Side-chain replacements in a minibinder against an RCK N-terminal domain

The target was an RCK N-terminal domain-containing protein from Candidatus Nanohaloarchaea, possibly just one domain of it: MFETVAIGFATTTLIAHLVEDREQYIFDKIFSQYDLDSEKSYVPNDIENHVILAGYDWKTKDLEKVVDNDVIVADYSLERIQDAEEKDLPHVLADLHSDEAWEKLEVEKASVIVSAIDDSKLVHKIEGLDVEAEKIVLTSDSDEVRDELREMLSEALK

The starting design was a 65-residue minibinder: SNPEEKKKRRKELVEFIKEEIPEYEALLKIVEKQNTPESAEQRKRIKEMIKRLKAHLKDVEKALQ

The predicted pose of the binder on its target:
């Protein structure tokens, strides 16, 4: 009984270390060694009242077409950032778990943050941001998610 | 930095990511055998890590071509 409990606690602690404590080290190393500095990001000077698309995948693509506001795309995937670049959209290649990423996005001046990323830690971080921007977070994978995001975004921008 | 150093660092990064993915895949199998509320959250978190690692690997490998 004590051995089983001790083994359980050690396994839980090891798992927490490998997921929570090591995660930051791994992705900081990926971004620093991948050389993902400002060369892969573009944010216009004096941008404000913009919409931040946190993640640029099938759920959020083309939301920029239904708003008059400036839009910034944020994603950790180079391919998705290149998709935004090809559409001449402002973009930041970054891991949104970091505070630095949100500073690059000028989040203090944004009107709306939209996220459809199914990442519970990221959802918690976005919901905890102390900013004026309205936060639209919808992690559903249903076919209706695109229409729901569009409706919520239109309502937020009234 | 010069192009050759960038390419070398990106190759090293590919090897780093390739070494990490199997470690987390093995960890996922261990956690999947546990039947506790804590293991459910851990499984979800480990799956998210693997997904992010694989996405970065794909992108870095593409950049090397």
């Amino acid at each position: 009984m004590f051995e089983t409990v001790a083994i359980g606690f050690a396994t839980t602690t090891l798992i927490a270390h490998l997921v929570e404590d090591r995660e930051q080290y791994i992705f900081d190393k990926i971004f620093s060694q991948y050389d993902l500095d400002s060369e892969k990001s573009y944010v216009p000077n004096d941008i404000e009242n913009h919409v931040i698309l946190a993640g640029y995948d099938w759920k959020t693509k083309d939301l920029e077409k239904v708003v008059d506001n400036d839009v910034i795309v944020a994603d950790y995937s180079l391919e998705r950032i290149q998709d935004a670049e090809e559409k001449d959209l402002p973009h930041v290649l970054a891991d949104l778990h970091s505070d630095e990423a949100w500073e690059k996005l000028e989040v203090e001046k944004a009107s709306v943050i939209v996220s459809a990323i199914d990442d519970s830690k990221l959802v918690h971080k976005i919901e905890g941001l102390d900013v004026e921007a309205e936060k639209i977070v919808l992690t559903s994978d249903s076919d209706e998610v695109r229409d729901e995001l569009r409706e919520m975004l239109s309502e937020a921008l009234k | 930095s010069n192009p050759e150093e960038k390419k070398k660092r990106r190759k090293e990064l590919v090897e780093f990511i390739k070494e990490e993915i199997p470690e987390y895949e093995a960890l996922l199998k261990i956690v999947e055998k546990q039947n506790t509320p804590e293991s459910a959250e851990q499984r979800k978190r480990i799956k998210e890590m693997i997904k992010r690692l694989k996405a970065h690997l794909k992108d870095v490998e593409k950049a090397l071509q």

The site centred on a helical stretch of the target bearing the hydrophobic side chains Ile26, Phe27, Ile30, Phe31 and Tyr34. Nearby lay the target's loop residues Tyr76 and Ser77 and an acidic region formed by Glu23, Asp95, Asp118 and Asp119. The binder met this surface with two helices.

All structures and effects on binding described here were computed, not measured. Each mutant was compared with its parent, the best design up to that point.

In the first mutant, Lys6→Arg with Arg45→His appeared neutral for predicted binding. Position 6, in the binder's first helix, lost its salt bridges to the target's Asp35 and Glu39. In the second helix, His45 replaced salt bridges to the target's Glu23 and Asp119 with a hydrogen bond to Glu23. New contacts, including a salt bridge from binder Arg10 to target Asp37, may have compensated. The parent was kept.

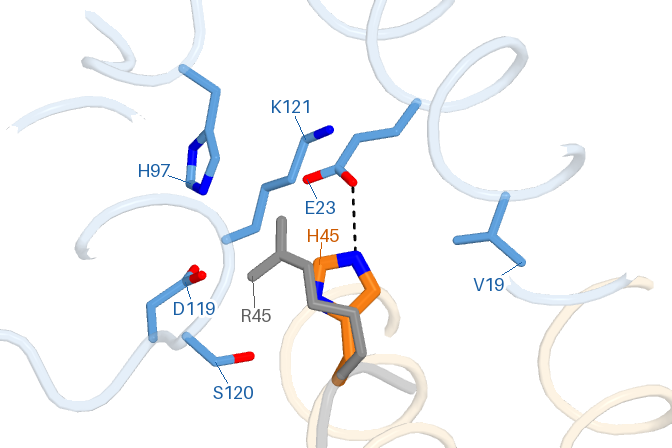
Arg45→His near target Glu23, Asp119 and Lys121, with the old side chain gray, the new one orange and target residues blue. These views use one predicted model apiece and draw its polar contacts as dashes; some don't hold up in repeat predictions, and the text doesn't count them.

The Leu53→Tyr and Ala63→Leu mutant was judged severely detrimental to predicted binding and was dropped. Binder Leu53 had rested against target Phe27, while Ala63 only grazed target Tyr34. The mutant could not be placed reliably on the target. A larger, more polar tyrosine may have fitted poorly beside Phe27, but neither replacement was tested alone.

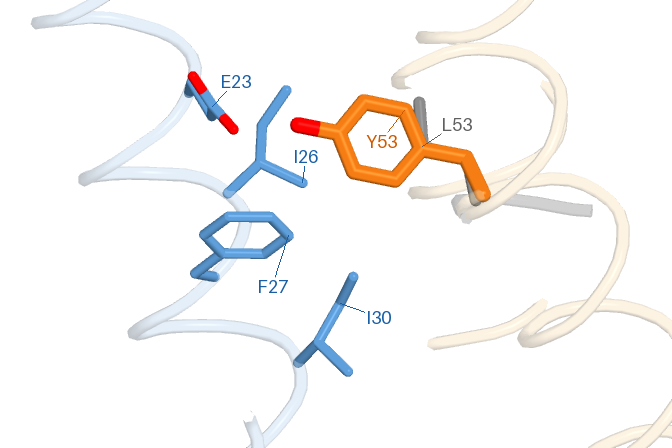
Leu53→Tyr beside target Ile26, Phe27 and Ile30.

Ala55→Thr with Val60→Phe made predicted binding stronger, and this mutant became the parent. In the second helix, Val60 had reached only target Tyr34, whereas the phenylalanine ring also covered Ile30 and Gln33. Position 55 moved its contact from target Tyr76 to Ser77, and binder His56 gained a hydrogen bond to Tyr34. Burying more nonpolar surface is a plausible explanation, though the credit belongs to the pair.

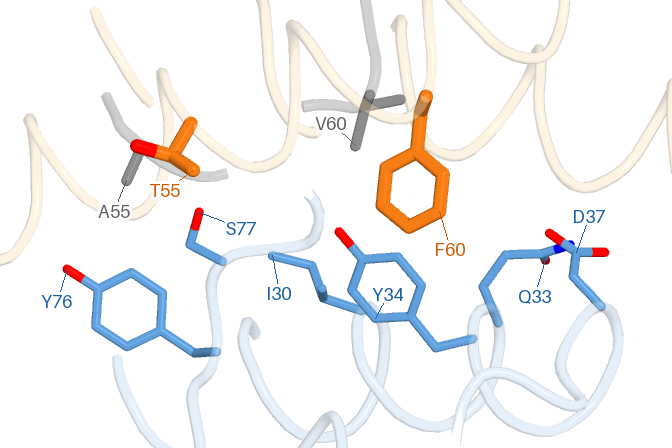
Val60→Phe and Ala55→Thr with target Ile30, Gln33, Tyr34, Tyr76 and Ser77.

With Leu27→Glu, Val31→Ala and Glu48→His, the modelled interaction was undermined, so the parent stayed. Binder positions 27 and 31 both lost hold of target Ile15. Glu48 had lain against target Asp119, whereas histidine only brushed Asp118. Binder Arg52 also lost its salt bridge to target Glu23. This mutant alone could not show which change mattered.

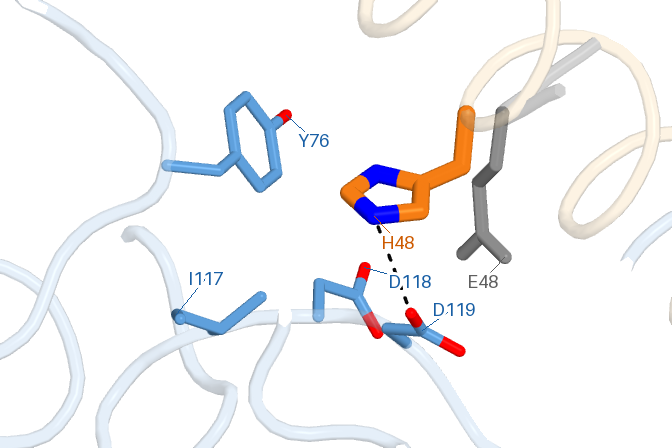
Glu48→His near target Asp118 and Asp119.

Gln42→Glu appeared to compromise predicted binding and was not kept. The binder's glutamine had touched target Thr12 and Ala16 and made a hydrogen bond to the Thr12 backbone. Glutamate retained only the Ala16 contact. The two side chains have nearly the same shape, but a carboxylate cannot donate a hydrogen bond as an amide can, which may explain the decline.

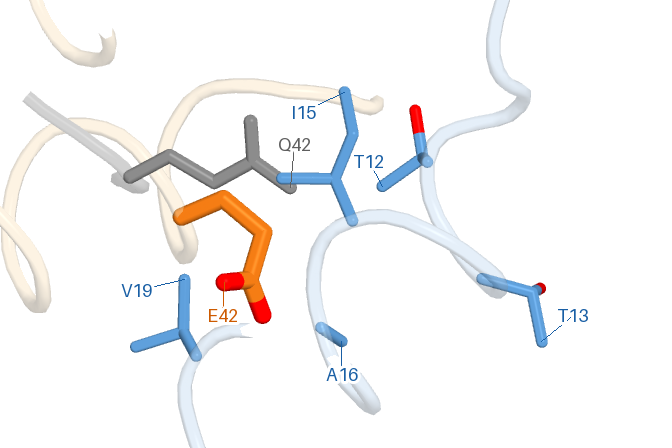
Gln42→Glu beside target Thr12 and Ala16.

For Glu48→Lys, the computed verdict was strongly detrimental, and the parent stood. Binder Glu48 sat close to the like-charged target Asp119, so reversing its charge might have looked attractive. Yet the lysine mutant had no dependable binding position, and the contacts do not explain why. An apparent repulsion was a poor guide here.

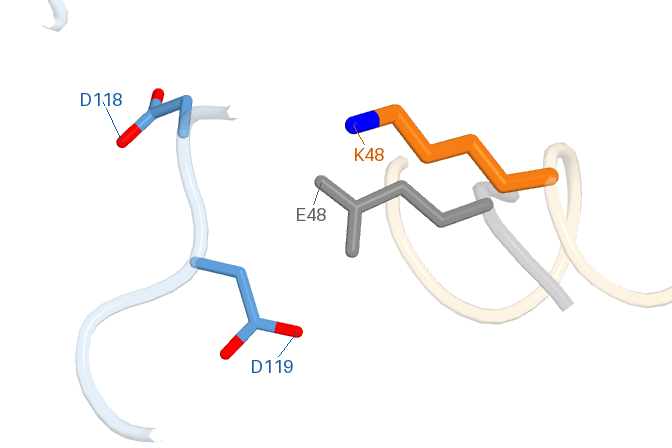
Glu48→Lys near target Asp118 and Asp119.

Arg52→Gly made predicted binding much weaker and was discarded. From the second helix, the arginine had formed salt bridges with target Glu23 and Asp95 while lying against Phe27 and Tyr76. Glycine kept none of this, and binder Leu53 and His56 also came away from Phe27. Arginine probably suited the spot by serving both acidic and aromatic neighbours, and glycine may also have loosened the helix.

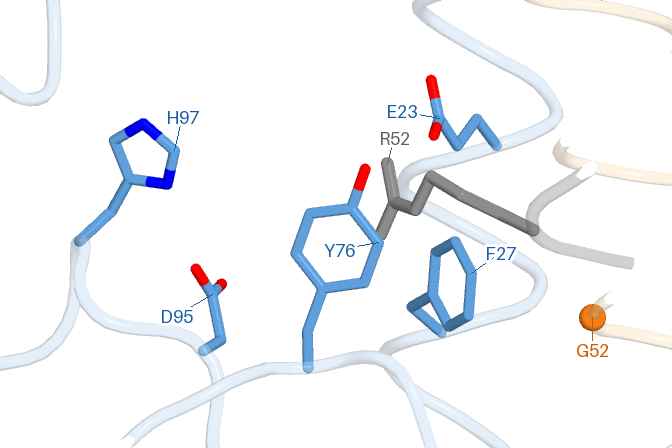
Arg52→Gly among target Glu23, Phe27, Tyr76 and Asp95.

Due to Leu27→Glu alone, the modelled interaction was reinforced, giving a new parent. The contacts do not account for this: glutamate made no lasting contact with the target, binder positions 27 and 31 both left target Ile15, and Arg52 lost its bridge to target Glu23. The result did suggest that the earlier triple mutant had suffered from Val31→Ala, Glu48→His or the combination of replacements.

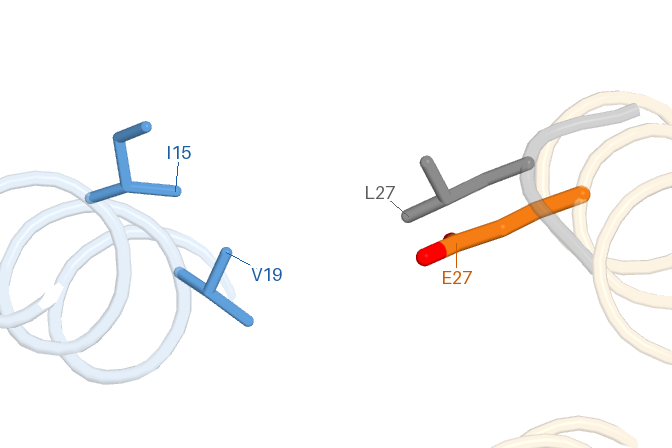
Leu27→Glu near target Ile15 and Val19.

Together, Leu13→Ile, Arg45→His and His56→Lys appeared to boost predicted binding, and all three were carried forward. Lys56 gave up histidine's contact with target Phe27 but stayed against Ile30, Phe31, Tyr34 and Tyr76. It kept the hydrogen bond to Tyr34 and added one to the Tyr76 backbone. Lysine may suit such a place because its chain can lie along nonpolar groups while its amine reaches polar partners.

Meanwhile, binder His45 made a hydrogen bond to target Glu23 in place of a salt bridge, and Ile13 touched target Lys29 without leucine's contacts to Ile30 and Gln33. No single replacement could be credited, and Arg45→His had earlier been part of a neutral pair.

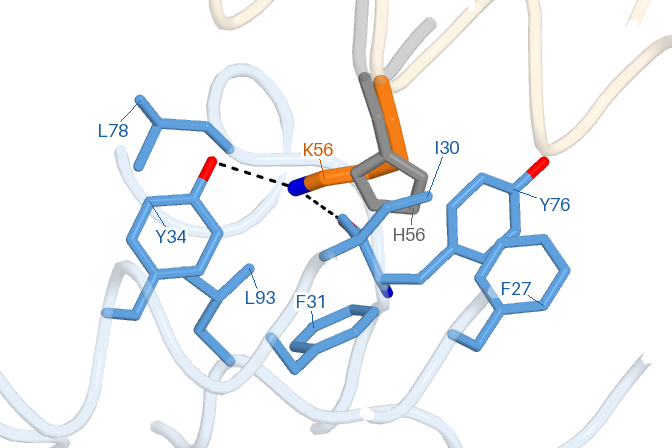
His56→Lys among target Phe27, Ile30, Phe31, Tyr34 and Tyr76.

The mutant carrying Phe16→Tyr, Ile17→Phe and Glu20→Met was predicted to be far poorer and was set aside. In the parent's first helix, Phe16 lay against target Tyr25, Ile26 and Lys29, Ile17 met target Ile30, and Glu20 paired with target Arg22. The mutant could not be docked with any certainty. Added bulk or the missing charge pair could each have contributed.

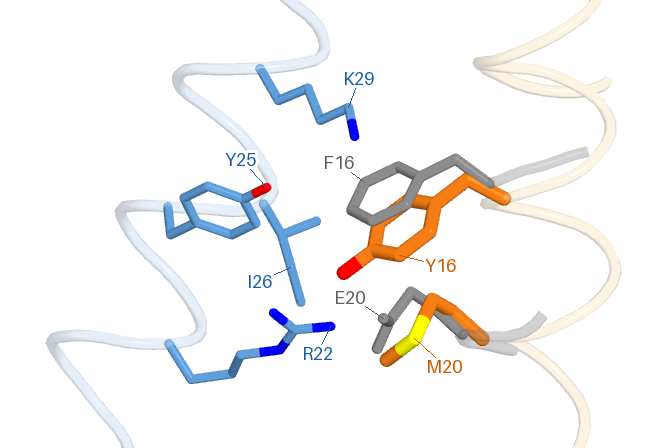
Phe16→Tyr and Glu20→Met, laid onto the parent's pose, beside target Arg22, Tyr25, Ile26 and Lys29.

Arg10→Tyr made predicted binding stronger and entered the parent. Early in the first helix, Arg10 had by now only a glancing contact with target Gln33. Tyrosine formed a hydrogen bond to target Asp37, and neighbouring binder Arg9 gained a hydrogen bond to Gln33 and a contact with Leu36. The stiffer side chain, with its hydroxyl tip, may have helped settle this end of the helix.

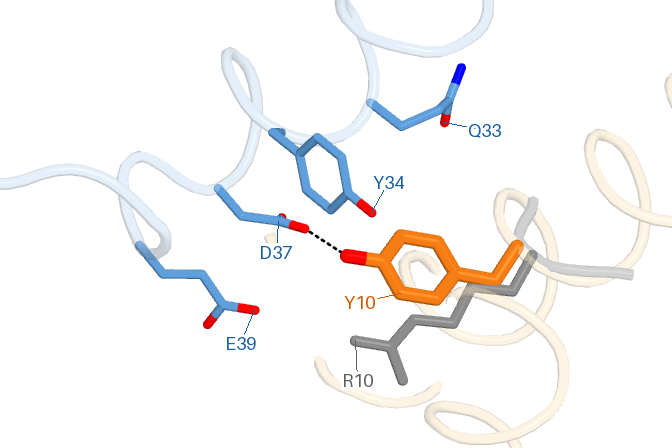
Arg10→Tyr near target Gln33 and Asp37.

Due to Ile17→Phe alone, the modelled interaction was badly undermined, and the parent was retained. Binder Ile17 had nestled against target Ile30, but with phenylalanine no trustworthy complex emerged. The ring was probably too bulky or the wrong shape for the space. This replacement could therefore have been enough to spoil the earlier mutant that contained it.

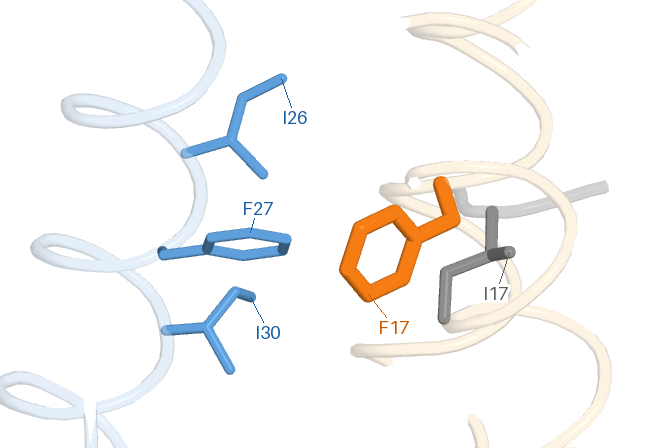
Ile17→Phe beside target Ile26, Phe27 and Ile30.

Ile13→Lys with Leu53→Met appeared to compromise predicted binding severely, and neither was kept. In this parent, Ile13 lay against target Lys29, Ile30 and Gln33. Lysine instead made hydrogen bonds to the backbone of Lys29 and Ile30. Binder Met53 lost leucine's contact with target Phe27 and scarcely reached Ile30, and the binder shifted. The new polar bonds seemed not to repay the lost packing, though the blame could not be divided.

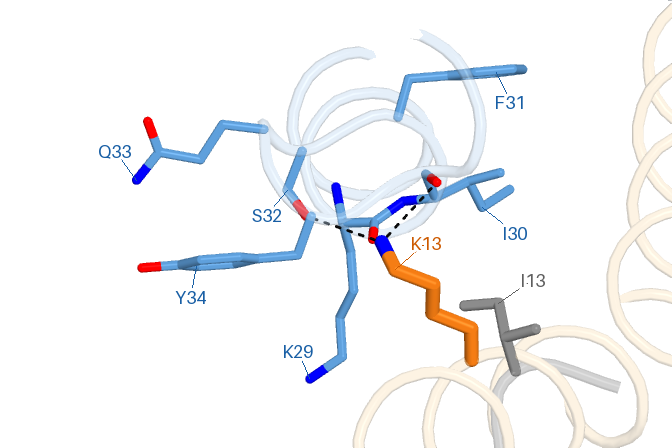
Ile13→Lys beside target Lys29, Ile30 and Gln33.

The computed verdict on Phe16→Leu was strongly detrimental, leaving the parent in place. Leucine still touched target Tyr25 and Lys29, but exchanged Ile26 for Ile30 as the binder moved on the site. Being hydrophobic was apparently not enough at binder position 16. The broad, flat ring may have been needed to hold the first helix in register.

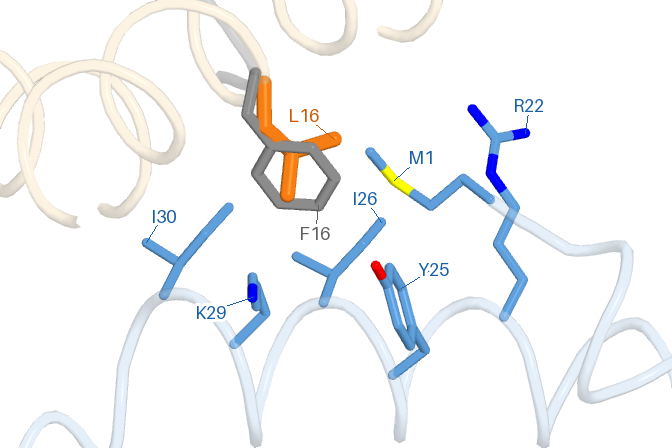
Phe16→Leu among target Tyr25, Ile26, Lys29 and Ile30.

Arg52→His made predicted binding much weaker and was rejected. Histidine preserved the contacts with target Phe27 and Tyr76, but the salt bridge to Asp95 became a hydrogen bond, the bond to His97 disappeared, and the binder shifted. Taken with the glycine mutant, this suggested that arginine's reach and positive charge mattered beyond simply covering the aromatic rings.

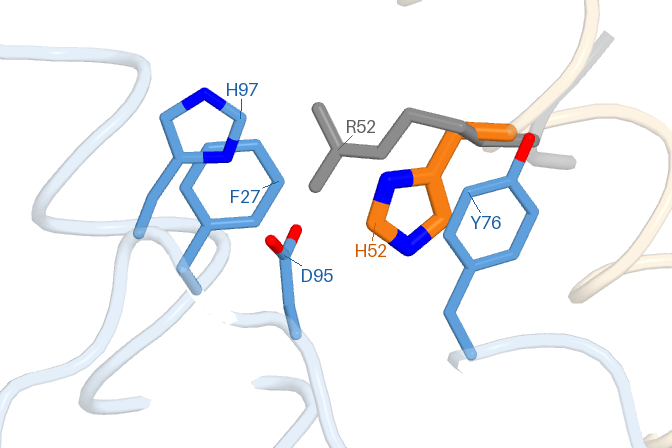
Arg52→His among target Phe27, Tyr76, Asp95 and His97.

With Thr55→Val, the modelled interaction was essentially undisturbed, and the parent kept threonine. These similarly shaped side chains both lay against target Tyr76 and Ser77, so the hydroxyl seemed dispensable. Binder Lys6 and Arg9 lost contacts with target Leu36 and Asp37 at no evident cost. Similar losses in the preceding mutants were therefore unlikely to explain their decline.

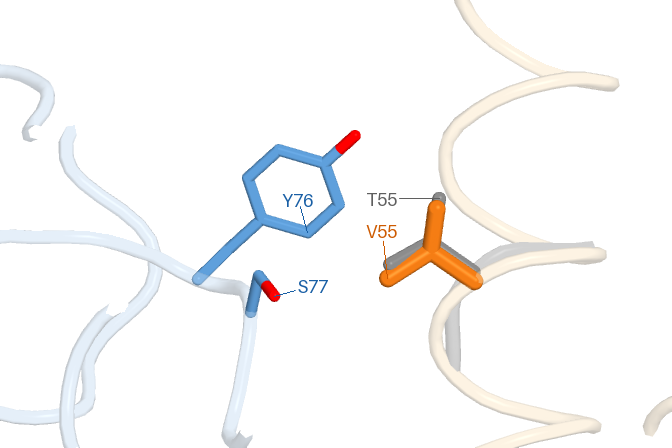
Thr55→Val beside target Tyr76 and Ser77.

Phe16→Arg appeared to compromise predicted binding greatly and was dropped. Arginine kept the contact with target Tyr25 but lost Ile26 and Lys29, and its charge may have been unwelcome between the target's Arg22 and Lys29. Like leucine, it failed to touch Ile26, which supported the idea that phenylalanine's fit there was important.

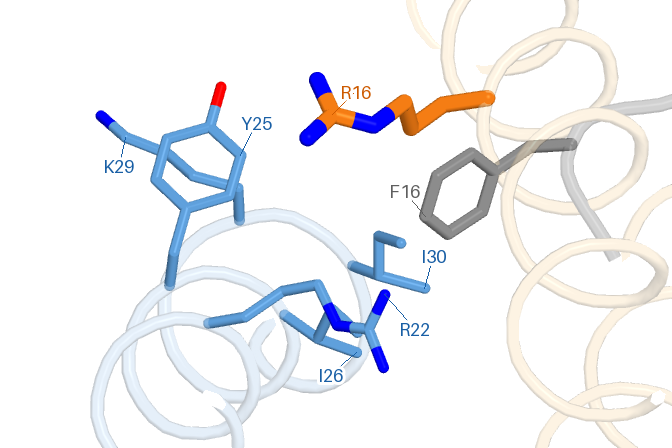
Phe16→Arg among target Arg22, Tyr25, Ile26 and Lys29.

Glu20→Gln was judged inconsequential for predicted binding, so the parent was unchanged. Glutamine stayed against target Ile26 and replaced the salt bridge to Arg22 with a hydrogen bond. The binder's own Glu23 took up a salt bridge with target Arg22, perhaps making the charge at position 20 unnecessary.

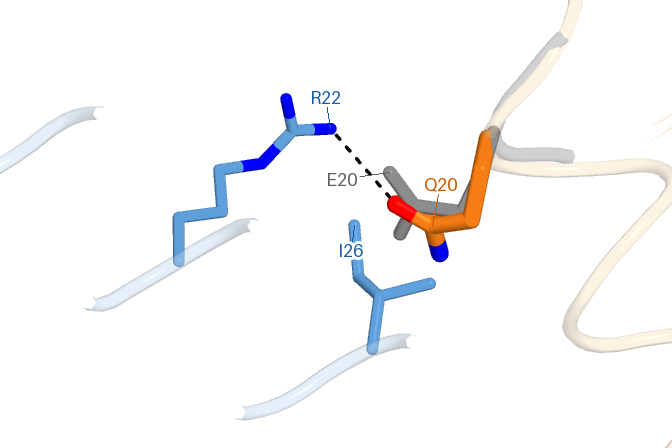
Glu20→Gln beside target Arg22 and Ile26.

The best design overall carried Arg10→Tyr, Leu13→Ile, Leu27→Glu, Arg45→His, Ala55→Thr, His56→Lys and Val60→Phe. Its interface was modelled with confidence, and its predicted binding was far better than that of the starting design.

Its sequence was: SNPEEKKKRYKEIVEFIKEEIPEYEAELKIVEKQNTPESAEQRKHIKEMIKRLKTKLKDFEKALQ

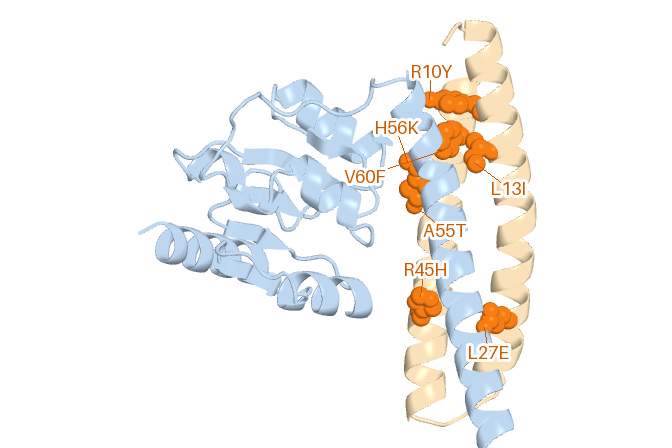
The whole final complex, with the target pale blue, the binder pale orange and side chains that differ from the start as orange spheres.

For this target, the predictions favored closely fitted hydrophobic side chains along the helix bearing Ile26, Phe27 and Ile30. The clearest preferences were for the binder's aromatic Phe16 and branched Ile17, together with Arg52, long and charged enough to cross the target's Phe27 and Tyr76 and pair with Asp95. Tyrosine at binder position 10, bonding to target Asp37, and glutamate at 27 each helped alone. Ile13, Leu53, Lys56 and Phe60 completed the nonpolar contact, although they were changed only alongside other residues. Binder position 20 accepted glutamate or glutamine, and 55 accepted threonine or valine.

The predictions argued against leucine or arginine at binder position 16, phenylalanine at 17, a shorter residue at 52, glutamate in place of the hydrogen-bond donor at 42, and lysine in place of Glu48. Less certainly, they disfavored lysine at 13 and moving away from leucine at 53. Overall, they favored preserving the fit at the centre of the site over adding bulk or trying to match every charge.